A binder for this site had to satisfy several kinds of chemistry at once: a β-strand with backbone groups available for pairing, a patch of aromatic and aliphatic side chains, and polar groups close beside them. The site belongs to a UPF0113 domain-containing protein from a Desulfurococcaceae archaeon. Every structure and outcome described here was predicted by computation, and none was checked at the bench.

The target sequence: MPSEKERLELKTGKTPLKLVLKLKSTIRDLYGVDPDKYIPLNTRLTCIDSFCIIHSEIPSTRGLRLSNLRIIYEGSWLGVYVKRTALPSISLARRILQEHGLRSAILVSDQGVKAFLYGNDILPQSVIKIYPSSTGIYTVIDSSDQEVIGFSKWSSRRKVYVNIYDLGIFLRILG

The starting design, a minibinder of 65 residues: GYIIFEVDGVKVILYKDKNGNISAHFEIADNISEETVEKLKEKMEKFKDEDKELYLFLIALLRRQ

A model of the two together, with the target as the first chain:
Amino acid sequence: MPSEKERLELKTGKTPLKLVLKLKSTIRDLYGVDPDKYIPLNTRLTCIDSFCIIHSEIPSTRGLRLSNLRIIYEGSWLGVYVKRTALPSISLARRILQEHGLRSAILVSDQGVKAFLYGNDILPQSVIKIYPSSTGIYTVIDSSDQEVIGFSKWSSRRKVYVNIYDLGIFLRILG
Amino acid sequence: GYIIFEVDGVKVILYKDKNGNISAHFEIADNISEETVEKLKEKMEKFKDEDKELYLFLIALLRRQ
């Protein structure tokens, strides 16, 4: 019964305050913006194995009565908690960068993007341009279309940008 | 306003919340077929370009249910 062991198990609860504060601190440190503009006081954490989404607390859309359907997700996607790192969602990061300009980011060549989206780290030779980061965490941008595709962290020991989170994860989770 | 995608046994409602973030409400019946997954992907194709992360996540959830 191998397929039963691979069945996704969703666990949802109130986001621990410490984790909310980590997400807000990451947004402030990465982008120099007021995180309270984007992150409400109360959020929920929904986890799929070791991958967690920080999302808004659900308002009254549940007053819309439903037949035999079950709700599997509800809310605004604000962030992720993955590999012990709290990050804004790619969607939120894109919005912030569109509103405020590029910062804490690396523009990556086609080869680097391909490797990154398969879950691999980014080699320095694949980085076309660096927008400095005080934390060593970088928003990863595909140089060919300027789209945000994930986040990395510079490792001085390994001399690479370690893959923390990338859009390809959903293809690998989906199968 | 709301944008609604609906196929047999699946309903997705998308809207902007008061903070300007895209919010989703995602419901399913039990035992969703791969055919239903493909129909939903087809209906949501234009949304994929608007918010690829959310699109990929919702499809991932659907296939794992």
């Amino acid at each position: 019964m191998p397929s039963e062991k691979e069945r996704l198990e969703l666990k949802t609860g109130k986001t621990p305050l410490k984790l909310v504060l980590k997400l807000k601190s990451t947004i402030r440190d990465l982008y120099g913006v007021d995180p309270d503009k984007y992150i409400p006081l109360n959020t929920r954490l929904t986890c799929i194995d070791s991958f967690c989404i920080i999302h808004s607390e659900i308002p009254s859309t549940r007053g819309l009565r439903l037949s035999n359907l079950r709700i599997i997700y509800e809310g605004s996607w604000l962030g992720v908690y993955v590999k012990r790192t709290a990050l804004p969602s790619i969607s939120l990061a894109r919005r912030i960068l569109q509103e405020h300009g590029l910062r804490s980011a690396i523009l990556v060549s086609d080869q680097g993007v391909k490797a990154f989206l398969y879950g691999n780290d980014i080699l320095p030779q694949s980085v076309i341009k660096i927008y400095p980061s005080s934390t060593g965490i970088y928003t990863v941008i595909d140089s060919s279309d300027q789209e945000v595709i994930g986040f990395s962290k510079w490792s001085s020991r390994r001399k690479v940008y370690v893959n923390i989170y990338d859009l390809g994860i959903f293809l690998r989770i989906l199968g | 306003g709301y944008i609604i995608f609906e196929v047999d046994g699946v309903k997705v409602i998308l809207y902007k919340d008061k903070n300007g973030n895209i919010s989703a409400h995602f419901e399913i019946a039990d035992n969703i077929s791969e055919e239903t997954v493909e129909k939903l992907k087809e209906k949501m194709e234009k949304f994929k370009d608007e918010d690829k992360e959310l699109y990929l996540f919702l499809i991932a959830l659907l296939r794992r249910q």

In the starting model, the binder's third strand paired with the target's backbone from Arg70 to Gly75, while its second helix lay across target residues including Trp77 and Phe170. Each round edited the binder, working from the best design so far.

Round 1 put glutamine in place of Asp51 and lysine in place of Glu53, and predicted affinity decreased sharply. Asp51, in a loop, had hydrogen-bonded to target Ser91. Glu53, in the second helix, had bonded to the backbone of target Ile90 and Ser91 and to the side chains of Ser91 and Tyr165. These bonds disappeared and the binder shifted, leaving the lysine against target Leu167 and Phe170. Putting an amine where a carboxylate had accepted hydrogen bonds was a likely cause, though this round could not separate the two edits.

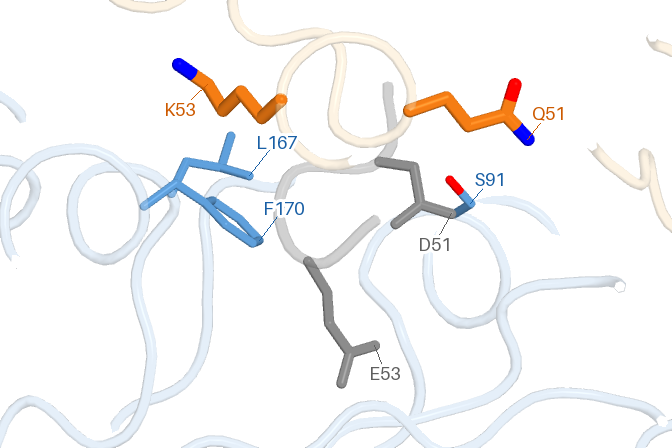
Lysine in place of Glu53 and glutamine in place of Asp51, with the old binder overlaid on the new pose, old side chains in gray, new ones in orange, and target Ser91, Leu167 and Phe170 in blue. Throughout, dashed lines are the polar contacts of just the one model drawn; the discussion ignores those that don't recur across predictions.

In round 2, serine in place of Ala60 left predicted binding about the same. The alanine, on the second helix, had touched target Leu174. Serine also reached target Phe170, to no evident benefit, and was not kept.

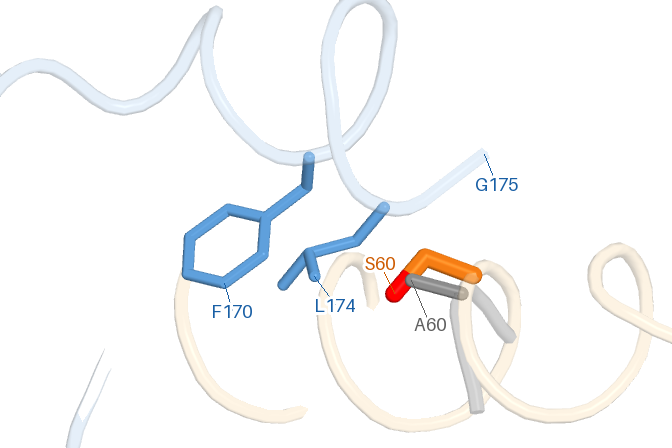
Serine in place of Ala60, beside target Phe170, Leu174 and Gly175.

Round 3 combined leucine in place of Phe26 with phenylalanine in place of Leu58, and came out ahead in the prediction. On the third strand, Leu26 preserved the backbone bonds to target Ile72 and Tyr73 but gave up side-chain packing against Tyr73. From the helix, Phe58 now rested on that tyrosine, which Leu58 had only grazed. The helix may have been the better place from which to offer an aromatic ring, but neither edit was tried alone. Both were carried forward.

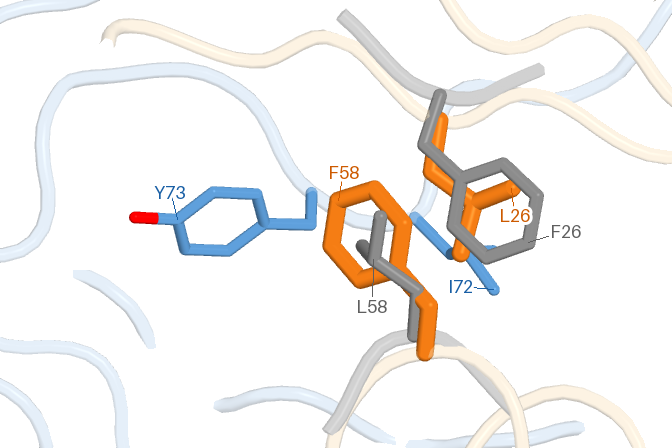
Leucine in place of Phe26 and phenylalanine in place of Leu58, with target Ile72 and Tyr73.

Serine in place of Ala60 returned in round 4 and made no appreciable difference to the prediction. In this background both residues touched target Phe170 and Leu174, so the hydroxyl apparently added nothing useful. Alanine stayed.

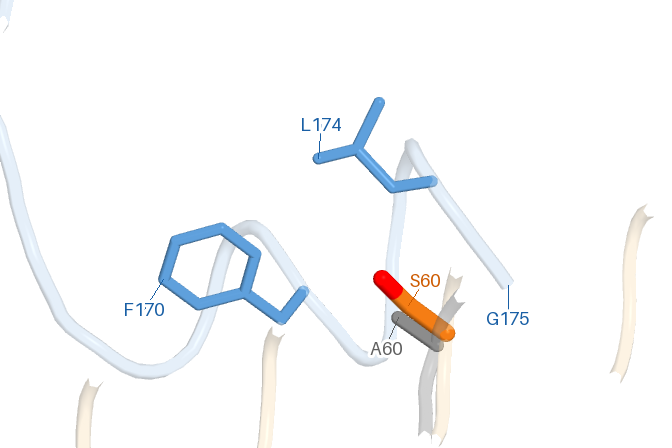
Serine in place of Ala60, near target Phe170, Leu174 and Gly175.

Round 5, with isoleucine in place of Val12, came out level with the best design so far. Neither side chain on the second strand made a lasting contact with the target, and the edit was dropped.

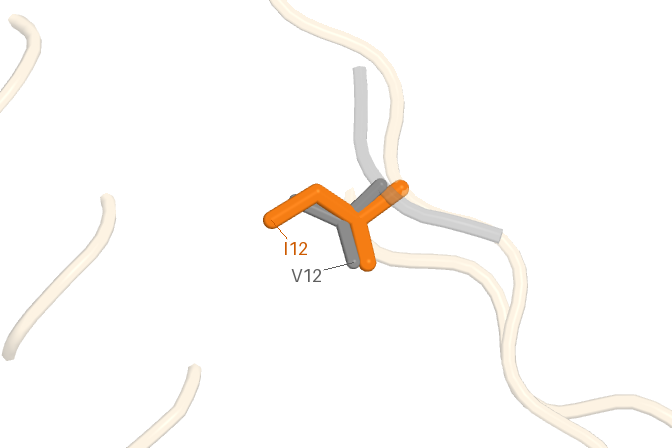
Isoleucine in place of Val12, with no target residue near enough to show.

Tryptophan in place of Ile28, in round 6, was predicted to weaken binding. This third-strand position retained its backbone bond to target Arg70 and its packing on Ile72, and the indole also reached target Leu8. However, binder Leu61 exchanged target Ile72 for Leu8, and binder Asn21 lost its bond to the backbone of target Tyr38. The bulky ring may have disturbed the fit of its neighbours.

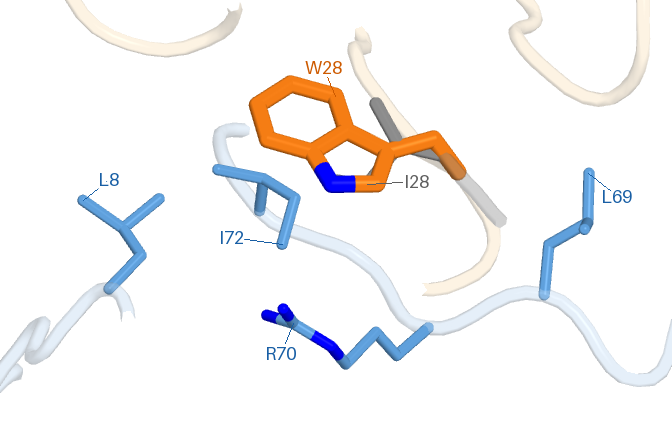
Tryptophan in place of Ile28, among target Leu8, Leu69, Arg70 and Ile72.

Round 7 tried aspartate in place of Glu27, an edit expected to hurt. The glutamate, also on the third strand, had lain against target Leu69 and Ile71 while hydrogen-bonding to Ser67. Aspartate kept that packing and touched target Arg70, but lost the hydrogen bond. Being shorter, it probably held its charge nearer the nonpolar side chains without a compensating bond.

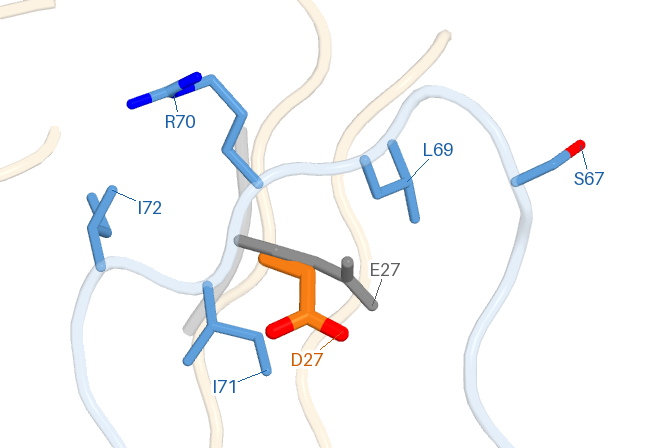
Aspartate in place of Glu27, with target Ser67, Leu69, Arg70 and Ile71.

With aspartate in place of Glu53, round 8 fell far behind in the prediction. Aspartate still bonded to the target's Ile90 backbone and Ser91 side chain, but lost the bonds to the Ser91 backbone and Tyr165, along with packing on target Ser89, Leu167 and Phe170. Since the charge was unchanged, the site appeared to need glutamate's reach.

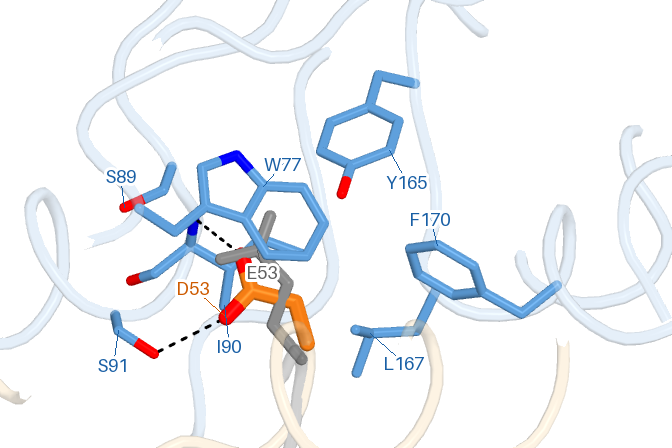
Aspartate in place of Glu53, with target Trp77, Ile90, Ser91 and Tyr165.

Round 9 put valine in place of Phe57 and was predicted to weaken binding greatly. From the second helix, the ring had contacted target Ile48, Ile53, Tyr73, Trp77, Phe170 and Leu174. Of these, valine reached only Trp77 and Phe170, presumably leaving much of the hydrophobic pocket empty.

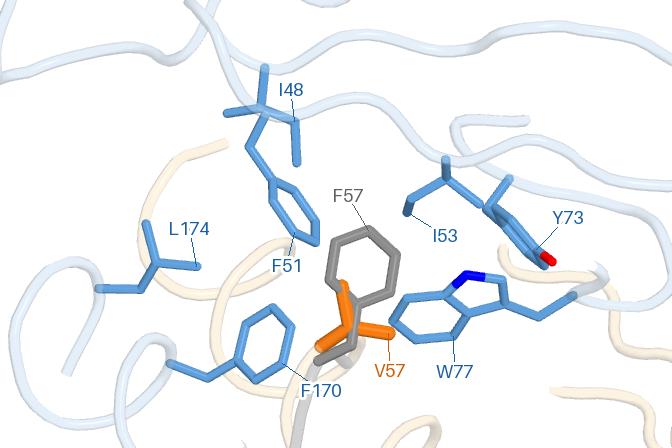
Valine in place of Phe57, amid target Ile48, Ile53, Tyr73, Trp77 and Phe170.

In round 10, glutamine in place of Asn19 together with phenylalanine in place of Ala60 left predicted affinity essentially unchanged. Loop residue 19 bonded to target Arg95 through its backbone with either side chain. Phe60 remained against target Phe170 and traded Leu174 for Leu8. Neither edit was retained.

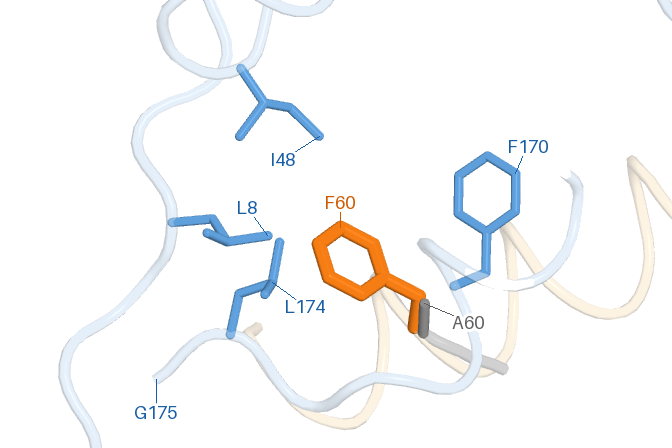
Phenylalanine in place of Ala60, with target Leu8, Ile48, Phe170 and Leu174.

Isoleucine in place of Leu61, in round 11, was expected neither to help nor to hurt. This helix position moved its packing from target Ile72 to Leu10 and Ile48, seemingly an even exchange of nonpolar partners, and leucine stayed.

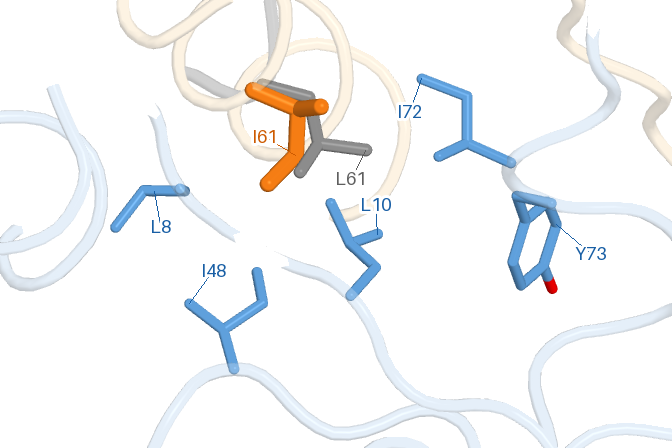
Isoleucine in place of Leu61, near target Leu10, Ile48 and Ile72.

Round 12 placed glycine in place of Ala29, and the prediction hardly moved. Both loop residues only brushed target Leu69. The salt bridge from binder Asp30 to target Arg70 vanished at no obvious net cost, and the edit was set aside.

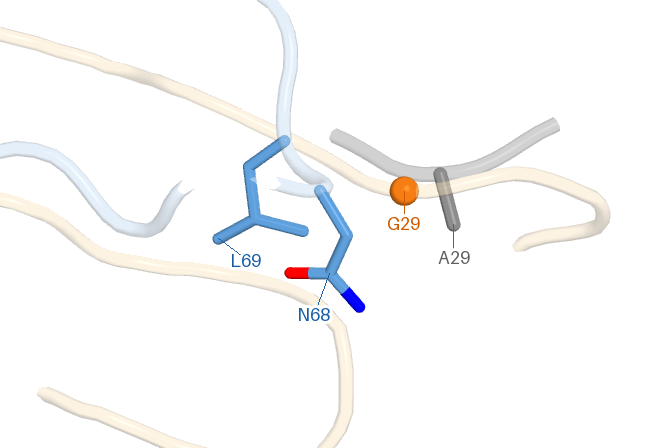
Glycine in place of Ala29, beside target Asn68 and Leu69.

When round 13 put arginine in place of Ala24, predicted affinity decreased steeply. Alanine, on the third strand, had nestled against target Tyr73 and formed a backbone bond with Gly75. Arginine held no stable contact, and binder Asp17, Asn19 and Asn21 lost hydrogen bonds to the target as well. Most likely the long, charged side chain could not fit where the two backbones met.

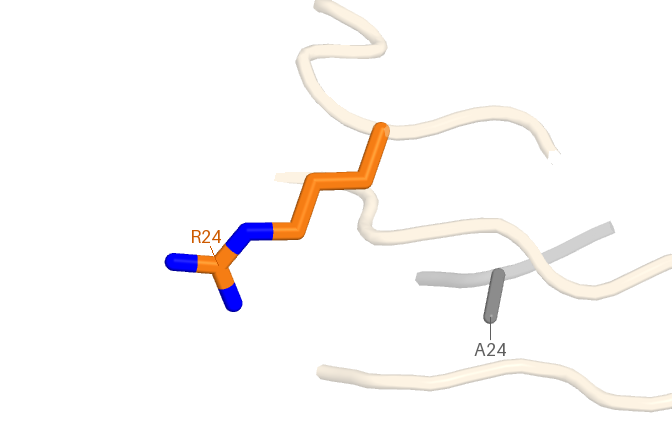
Arginine in place of Ala24, with the old binder overlaid on the new pose and no target residue close enough to show.

Round 14, with isoleucine in place of Glu53, came out far behind in the prediction. Isoleucine still touched target Trp77, Leu167 and Phe170, but its side chain could form none of glutamate's hydrogen bonds, and the binder shifted. Taken with lysine and aspartate, this suggested a need for both the carboxylate and the length to position it.

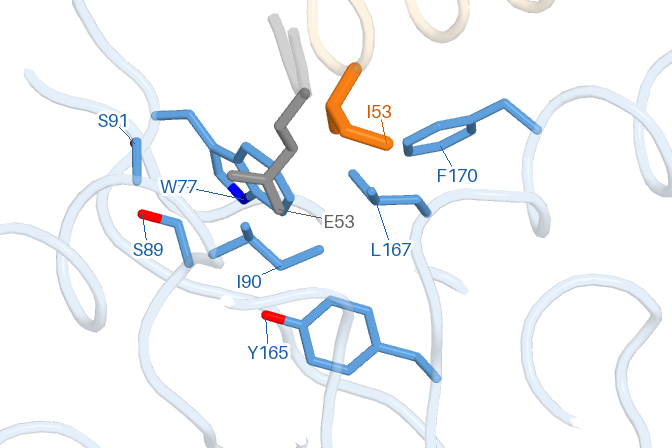
Isoleucine in place of Glu53, with target Trp77, Ser91, Tyr165, Leu167 and Phe170.

Methionine in place of Glu27, in round 15, was predicted to strengthen binding and was carried forward. It gave up the hydrogen bond to target Ser67 and lay against target Leu69, Arg70 and Ile71. Aspartate had touched the same residues and fared worse, so the difference probably lay in chemistry: a flexible, uncharged side chain suited this largely nonpolar surface better than either acid.

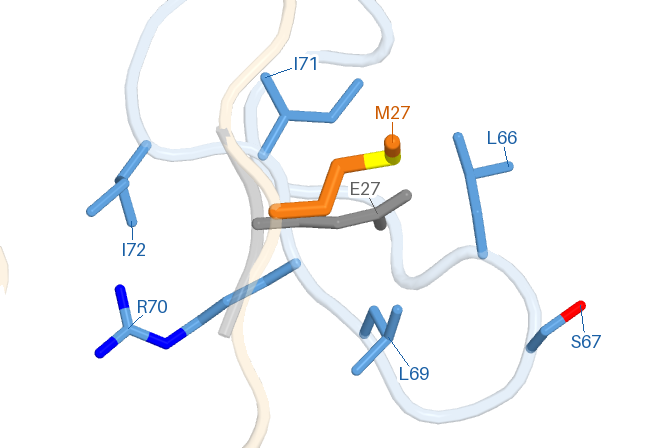
Methionine in place of Glu27, with target Leu66, Ser67, Leu69, Arg70 and Ile71.

Round 16 introduced tyrosine in place of Phe57, and predicted affinity increased. The ring kept its contacts with target Ile48, Ile53, Tyr73, Trp77 and Phe170, lost one with Phe51, and formed no new hydrogen bond to the target. Unlike valine it preserved the aromatic bulk, but its contacts did not explain the gain over phenylalanine. The edit was kept.

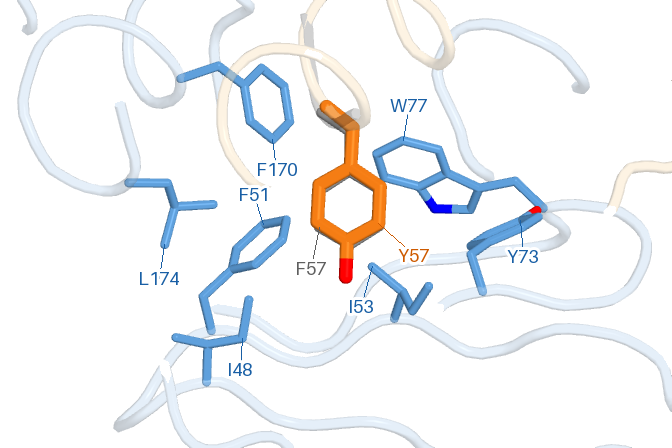
Tyrosine in place of Phe57, amid target Ile48, Phe51, Ile53, Tyr73, Trp77 and Phe170.

That design was the best overall. Carrying Leu26, Met27, Tyr57 and Phe58, it came out far ahead of the start in the prediction, with a confidently modelled interface.

Its sequence: GYIIFEVDGVKVILYKDKNGNISAHLMIADNISEETVEKLKEKMEKFKDEDKELYLYFIALLRRQ

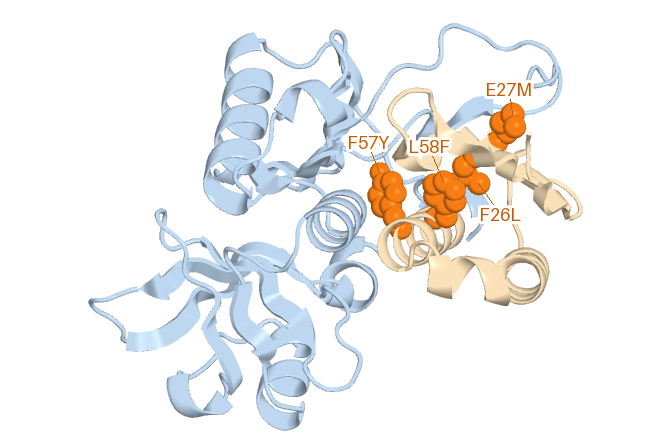
The whole final complex, with the target in pale blue, the binder in pale orange and the side chains that differ from the start as orange spheres.

For this target, the predictions favored a binder that paired a strand with the target's Arg70 to Gly75 segment and anchored a helix beside it. On that helix, position 53 called for glutamate to reach target Ile90, Ser91 and Tyr165, and position 57 for a large aromatic ring, with tyrosine the best of those tried. On the binder's strand, they favored a small residue at 24, methionine over an acid at 27, and isoleucine over tryptophan at 28, while Leu26 and helical Phe58 were supported only as a pair. Binder positions 12, 19, 29, 60 and 61 tolerated the edits tried without gain. The changes most to be avoided were shortening or removing the acid at 53, shrinking the side chain at 57, and putting a long, charged residue at 24.